# Point mutations in a minibinder against a RelE/ParE family toxin

Target, a type II toxin-antitoxin system RelE/ParE family toxin from Bacteroidota: MNYIVELFPKARLELLEARLWYEEQQQGLGKRFKEEVFRKIDLIQNNPLHYPLKKGLREAQTEVFPYLIVYKVVKSRNMIVIVSIFHTSRHPKKKH

Starting minibinder, 93 residues: NLEKSRNGGLTPAEKAKRDDEQLYDIIQAFNVLIPTIKSPEIKQLLMDAFIKALQDPEGVKDLIKELKKVNEKEPNPYIEELIKLAEEYLASQ

Structure prediction before any mutation:
Amino acid sequence: MNYIVELFPKARLELLEARLWYEEQQQGLGKRFKEEVFRKIDLIQNNPLHYPLKKGLREAQTEVFPYLIVYKVVKSRNMIVIVSIFHTSRHPKKKH
Amino acid sequence: NLEKSRNGGLTPAEKAKRDDEQLYDIIQAFNVLIPTIKSPEIKQLLMDAFIKALQDPEGVKDLIKELKKVNEKEPNPYIEELIKLAEEYLASQ
Repeated sequence: MNYIVELFPKARLELLEARLWYEEQQQGLGKRFKEEVFRKIDLIQNNPLHYPLKKGLREAQTEVFPYLIVYKVVKSRNMIVIVSIFHTSRHPKKKH
Repeated sequence: NLEKSRNGGLTPAEKAKRDDEQLYDIIQAFNVLIPTIKSPEIKQLLMDAFIKALQDPEGVKDLIKELKKVNEKEPNPYIEELIKLAEEYLASQ
């Protein structure tokens, strides 16, 4: 399988914002967060259908940081679109 | 039954491929559109609406509604292109 990975603008912003937030908490933590996210993206690229499908999107959880990588597989184009990099404590809609 | 293609219906495999190709076109049109949106508020609104549109046809209807509202205030040919593609997608569902 030779899937091409594209990060949507929302996912790019979320990655930047989270990385900056973690770096503010502890020097080097933002770098570790980014490294874990890209490691998971590599795993997604190698096996896109492995992770659970929920309402048309797939969710792969990071291991140390509490984030979900939400993505869409477009099989006919061998394309993976990373649509969101979402903090798991925010996933069950906390706002009302 | 022998006339599945003639009835305007596609086989399940043909429909899945067309749906993927239409989604691909919609995704590319959105990627072209978003950099043209200057308002961070409108950009965030459209990004959230687009994610829901990737989940199901009801989300696509909502996206079209939001796109039309934005286009009425600030006409944008990239918005018009995305609306056209999204409406085509809905009609095929």

The site on the target combines nonpolar residues (F8, P9, L57 and the strand residues V74, M79, V81 and V83) with the acidic E6 and several basic side chains, including K10, K55, K72 and R77. Helix 2 of the binder runs from the target's K75–R77 loop to E6 and F8, while helix 3 meets F8, P9, K10, L57 and K72.

None of these binders has been made or assayed; all structures and binding effects are predictions. Each variant carries one mutation and is compared with the running best from which it derives.

## L to W at position 54

Binder L54, in helix 3, hydrogen-bonds through its backbone to target K72. The mutation to tryptophan is predicted to make the binder bind worse, and the starting design remains the running best. The variant cannot be placed reliably on the target. A backbone bond needs no particular side chain, so the cost may lie in fitting the larger indole ring.

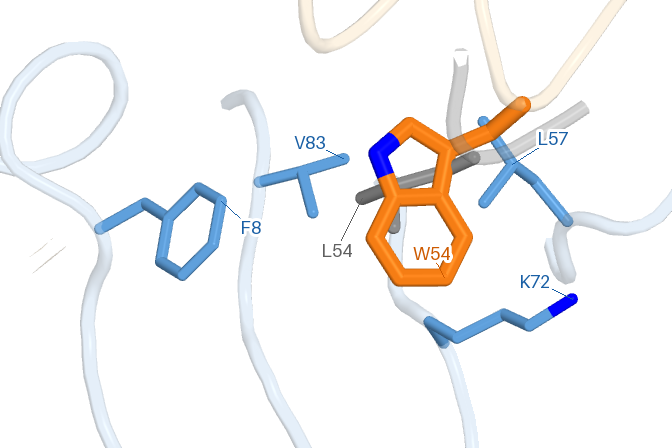
L to W at position 54, overlaid on the earlier design's pose, with the old side chain in gray, the new one in orange and target F8, L57, K72 and V83 in blue. These views use one predicted model apiece and draw its polar contacts as dashes; the text follows the consensus of the predictions, so the two can differ.

## D to H at position 25

The binder is changed at D25, a helix 2 residue with no consistent target contact, to histidine. What follows is a predicted enhancement of binding, and this variant becomes the running best. H25 only grazes target R77, while in helix 3 binder I51 gains packing against target H96. The benefit may come from a ring near the arginine or from a small shift in how the binder sits.

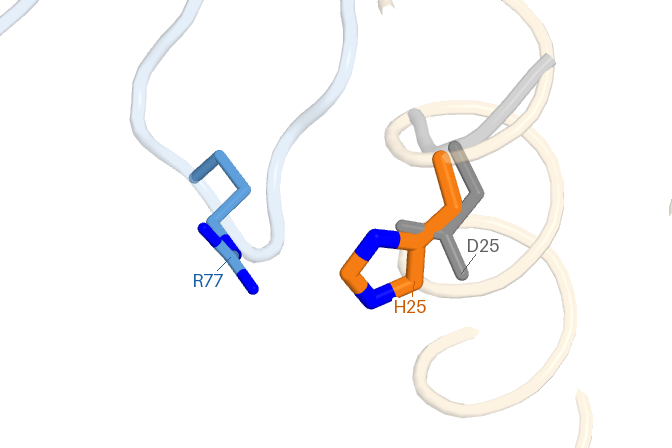
D to H at position 25, with target R77.

## Y to V at position 24

Binder Y24, in helix 2, lies against target R77 and M79. Owing to its mutation to valine, the modelled complex weakens greatly, and tyrosine is kept. No dependable binding geometry emerges. A short, branched side chain probably cannot cover the arginine and methionine as the flat aromatic ring does.

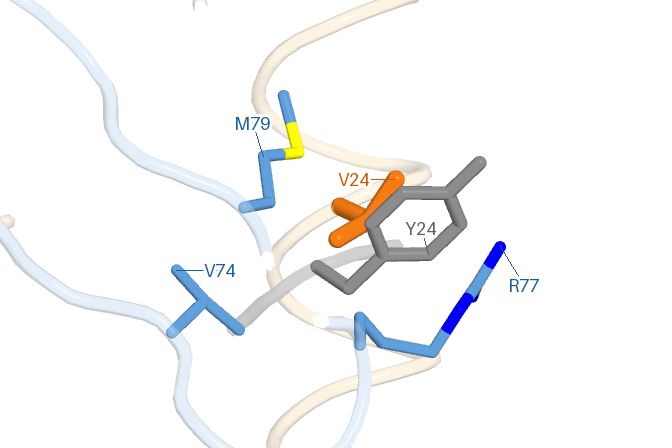
Y to V at position 24, with target V74, R77 and M79.

## F to W at position 50

Binder F50, in helix 3, packs against target F8. Tryptophan here is predicted to make the binder bind far worse, so the running best is unchanged. The variant's position on the target is uncertain. Since tryptophan is also aromatic, the result suggests that the pairing with F8 depends on ring size and shape.

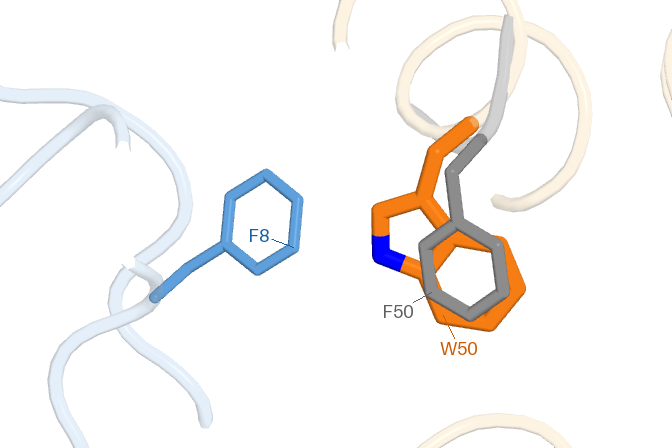
F to W at position 50, with target F8.

## L to R at position 23

Arginine replaces binder L23, a helix 2 residue in marginal contact with target K72. The predicted consequence is a severe impairment of binding, and leucine stays. The arginine's contacts cannot be assigned with confidence. A positive charge near K72 may be repelled, and the binder may also lose nonpolar packing of its own.

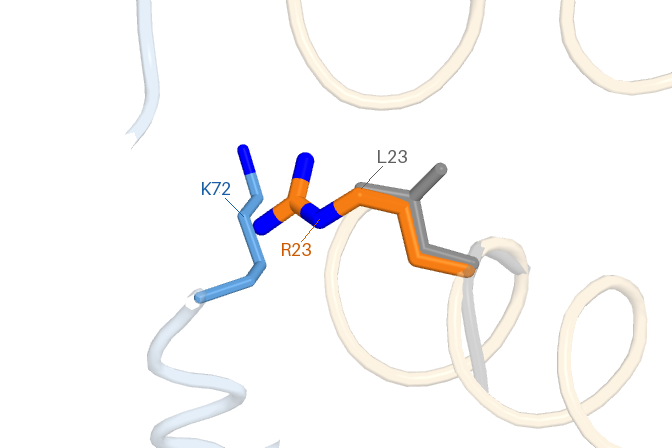
L to R at position 23, overlaid on the earlier design's pose, with target K72.

## Y to D at position 24

This variant puts aspartate in place of binder Y24, the ring resting on target R77 and M79. Owing to the mutation, the complex is expected to weaken sharply, and the variant is set aside. It has no well-defined pose. Although aspartate could in principle pair with R77, this result and the valine result both point to a need for broad packing surface.

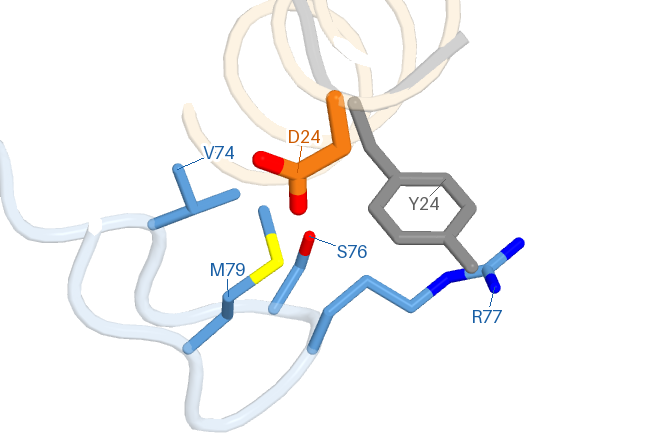
Y to D at position 24, overlaid on the earlier design's pose, with target V74, S76, R77 and M79.

## Q to W at position 55

In the running best, binder Q55 in helix 3 hydrogen-bonds to the backbone of target K55 and packs against K55 and L57. Tryptophan makes the binder bind far worse in the prediction and is not carried forward. No trustworthy arrangement of the complex is found. The rigid indole probably cannot reach the loop backbone as the slender, flexible glutamine does.

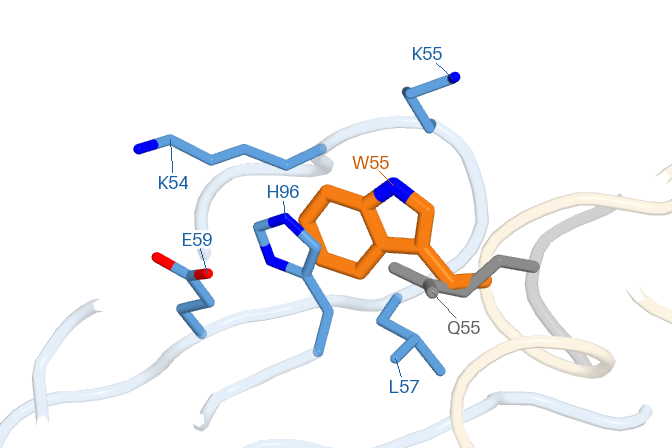
Q to W at position 55, with target K54, K55, L57, E59 and H96.

## H to Y at position 25

The binder is changed at H25, which brushes target R77, to tyrosine. What follows for predicted binding is essentially no net effect, so the running best keeps histidine. Y25 does form a hydrogen bond to R77. Such a bond may add little if it merely replaces bonds to water, and the two rings appear to serve about equally well.

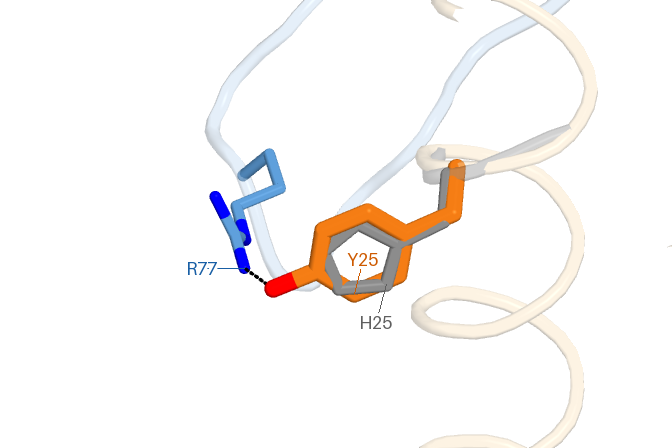
H to Y at position 25, with target R77.

## F to N at position 50

Asparagine takes the place of binder F50, a packing partner of target F8. As a result, the modelled complex weakens greatly, and phenylalanine is retained. The variant does not settle into a reliable pose. A small polar amide presumably gives up the nonpolar contact, and together with the tryptophan result this suggests a close fit to the phenyl ring.

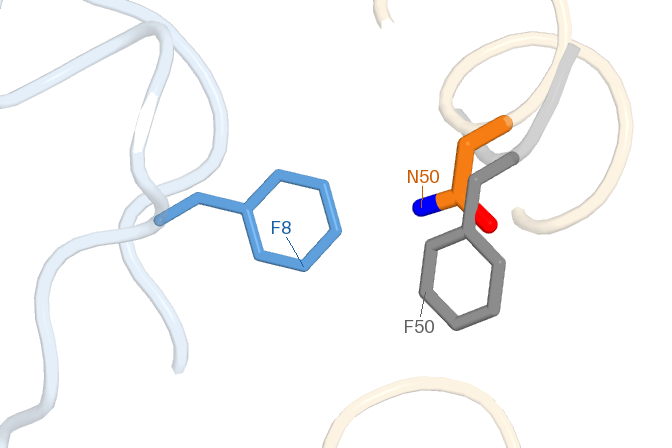
F to N at position 50, with target F8.

## N to Q at position 31

Binder N31, in helix 2, hydrogen-bonds to target E6. With glutamine, the binder is predicted to bind about as before, and the running best keeps asparagine. Q31 preserves the bond to E6 and adds packing against target F8. Either amide seems able to serve the glutamate, and the added contact brings no evident benefit.

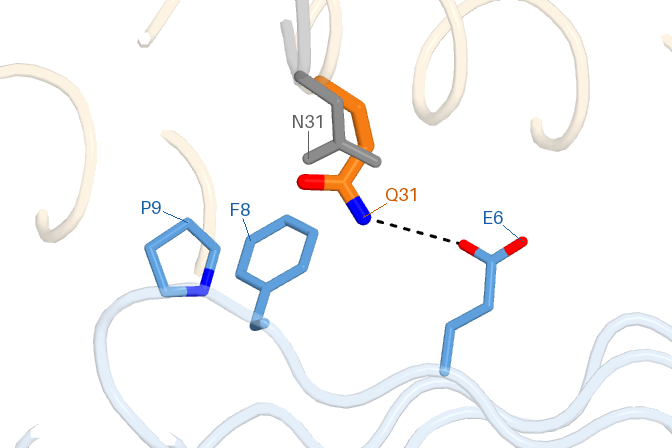
N to Q at position 31, with target E6, F8 and P9.

## Q to Y at position 55

Tyrosine replaces binder Q55, which bonds to the backbone of target K55 and lies along K55 and L57. A large impairment of computed binding follows, and glutamine stays. The pose is too uncertain to show new contacts. Tyrosine and tryptophan can both donate hydrogen bonds, so their shared difficulty is probably bulk and geometry beside this loop.

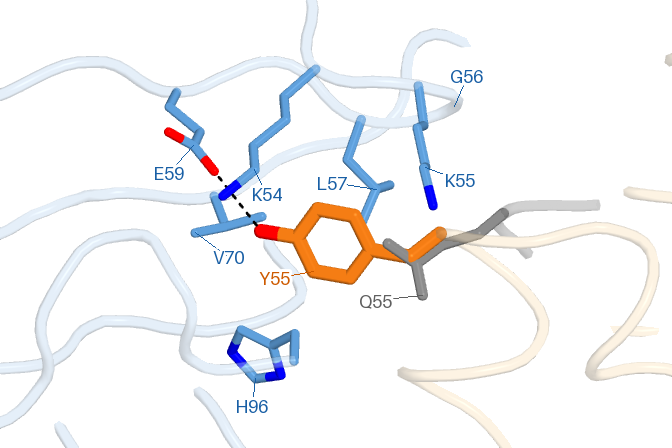
Q to Y at position 55, with target K54, K55, G56, L57, E59, V70 and H96.

## I to F at position 27

In the running best, binder I27 in helix 2 rests on target V81. Owing to its mutation to phenylalanine, the complex is predicted to weaken, and isoleucine is kept. F27 touches target E6, F8, M79 and V81, and binder M47 gains contact with F8. The wider contact does not account for the loss; the ring may crowd the interface or shield the charged E6 from water.

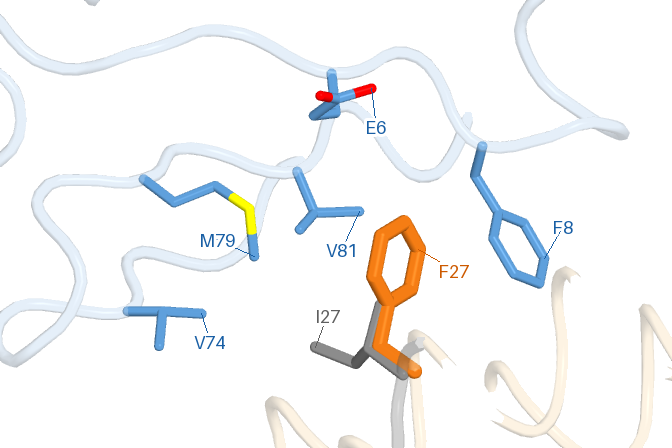
I to F at position 27, with target E6, F8, V74, M79 and V81.

## I to V at position 51

Binder I51, in helix 3, packs against target F8, K10 and H96. Valine is predicted to make the binder bind better, and V51 joins H25 in the running best. V51 keeps F8 and K10 and, in this variant, meets target V83 in place of H96. Being one carbon smaller but still branched and nonpolar, it may let the helix sit more snugly against the strand.

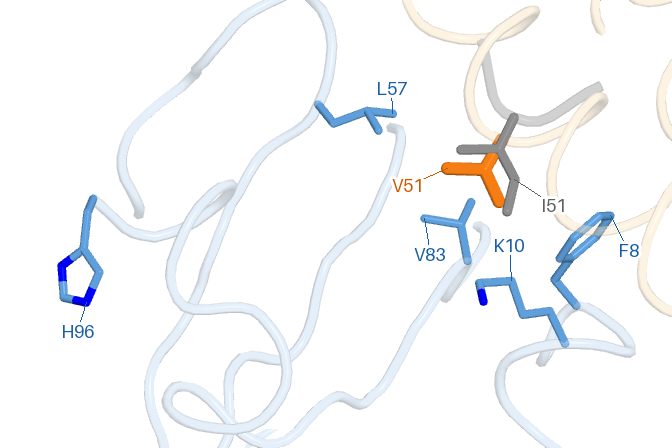
I to V at position 51, with target F8, K10, L57, V83 and H96.

## E to M at position 21

The binder is changed at E21, in helix 2, to methionine. The glutamate hydrogen-bonds to target S76 and both packs against and forms a salt bridge with R77. What follows the mutation is a severe predicted impairment, so E21 stays. The variant lacks a credible bound position. Methionine has similar reach but no charge, which suggests that the carboxylate's polar interactions help hold this loop.

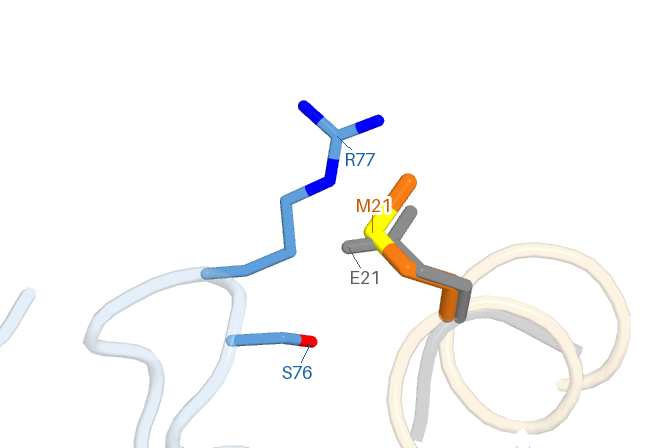
E to M at position 21, with target S76 and R77.

## H to Q at position 25

Glutamine replaces binder H25, which lies just within reach of target R77. Owing to this mutation, the modelled complex weakens, and histidine is retained. Q25 touches R77 just as lightly, so the contacts do not explain the difference. Histidine outperforms aspartate and glutamine and is matched by tyrosine, a pattern consistent with a preference for a ring.

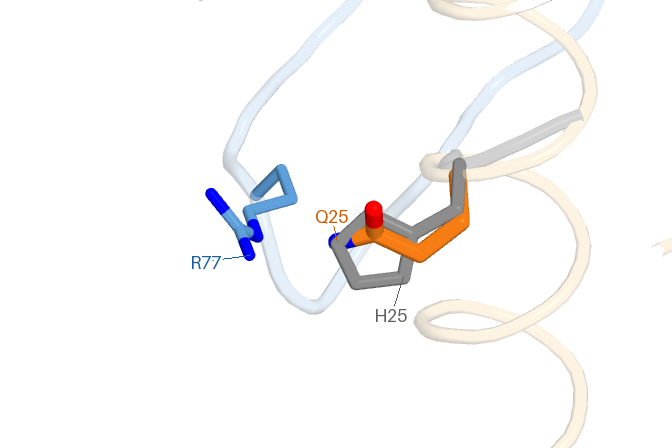
H to Q at position 25, with target R77.

## I to M at position 26

Binder I26, in helix 2, makes no persistent contact with the target. Methionine is predicted to make the binder bind far better, and the variant becomes the running best. M26 has no steady partner on the target either, and neighbouring binder I27 loses its packing against target V81, so the contacts leave the gain unexplained. Methionine suits helices better than the β-branched isoleucine and may improve the binder's own structure.

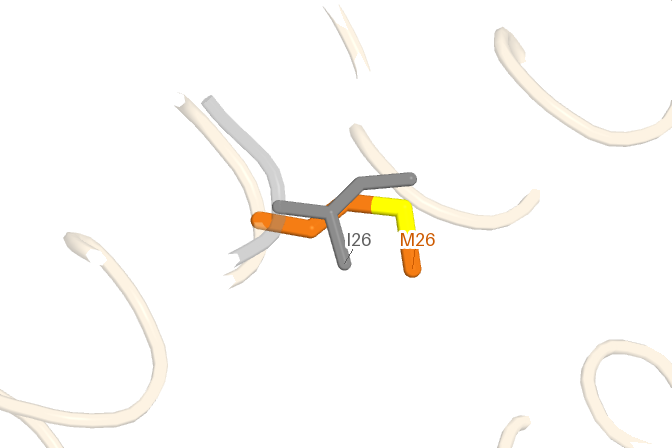
I to M at position 26, with no target residue near enough to be drawn.

## The design with H25, M26 and V51

The overall best design carries D to H at position 25, I to M at position 26 and I to V at position 51. It is predicted to bind far better than the starting design, and its interface is modelled with confidence.

Final sequence: NLEKSRNGGLTPAEKAKRDDEQLYHMIQAFNVLIPTIKSPEIKQLLMDAFVKALQDPEGVKDLIKELKKVNEKEPNPYIEELIKLAEEYLASQ

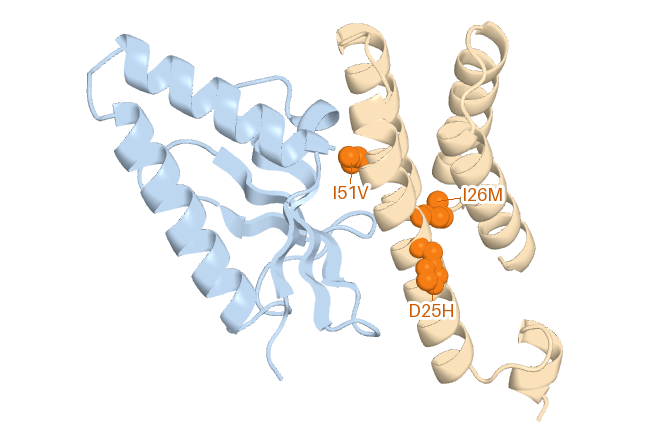
The whole final complex, with the target in pale blue, the binder in pale orange and the side chains that differ from the start as orange spheres.

## What the predictions favor

Along helix 2, the predictions favor an acidic side chain at position 21 for target S76 and R77, and a broad ring at position 24 for R77 and M79. Histidine or tyrosine suits position 25, and either amide at position 31 serves target E6. Methionine is strongly preferred to isoleucine at position 26, despite lying outside the contact surface.

Along helix 3, they favor phenylalanine at position 50 and the compact valine at position 51, both against target F8. Glutamine suits position 55, where in the final design it hydrogen-bonds to target H96 and the K55 backbone.

Other binder residues contribute contacts in the final model, although no variant tests them. D20 bonds to the backbone of target K75 and S76, Q28 bonds to target E6, and D48 forms a salt bridge with target K10. Binder F30, I34 and M47 together cover the target's F8–K10 segment.

The predictions disfavor larger aromatic side chains at binder positions 27, 50, 54 and 55, small replacements for the rings at 24 and 50, arginine at 23 near target K72, and loss of the carboxylate at 21. Against this target, they favor close fit and retained polar pairings over added bulk.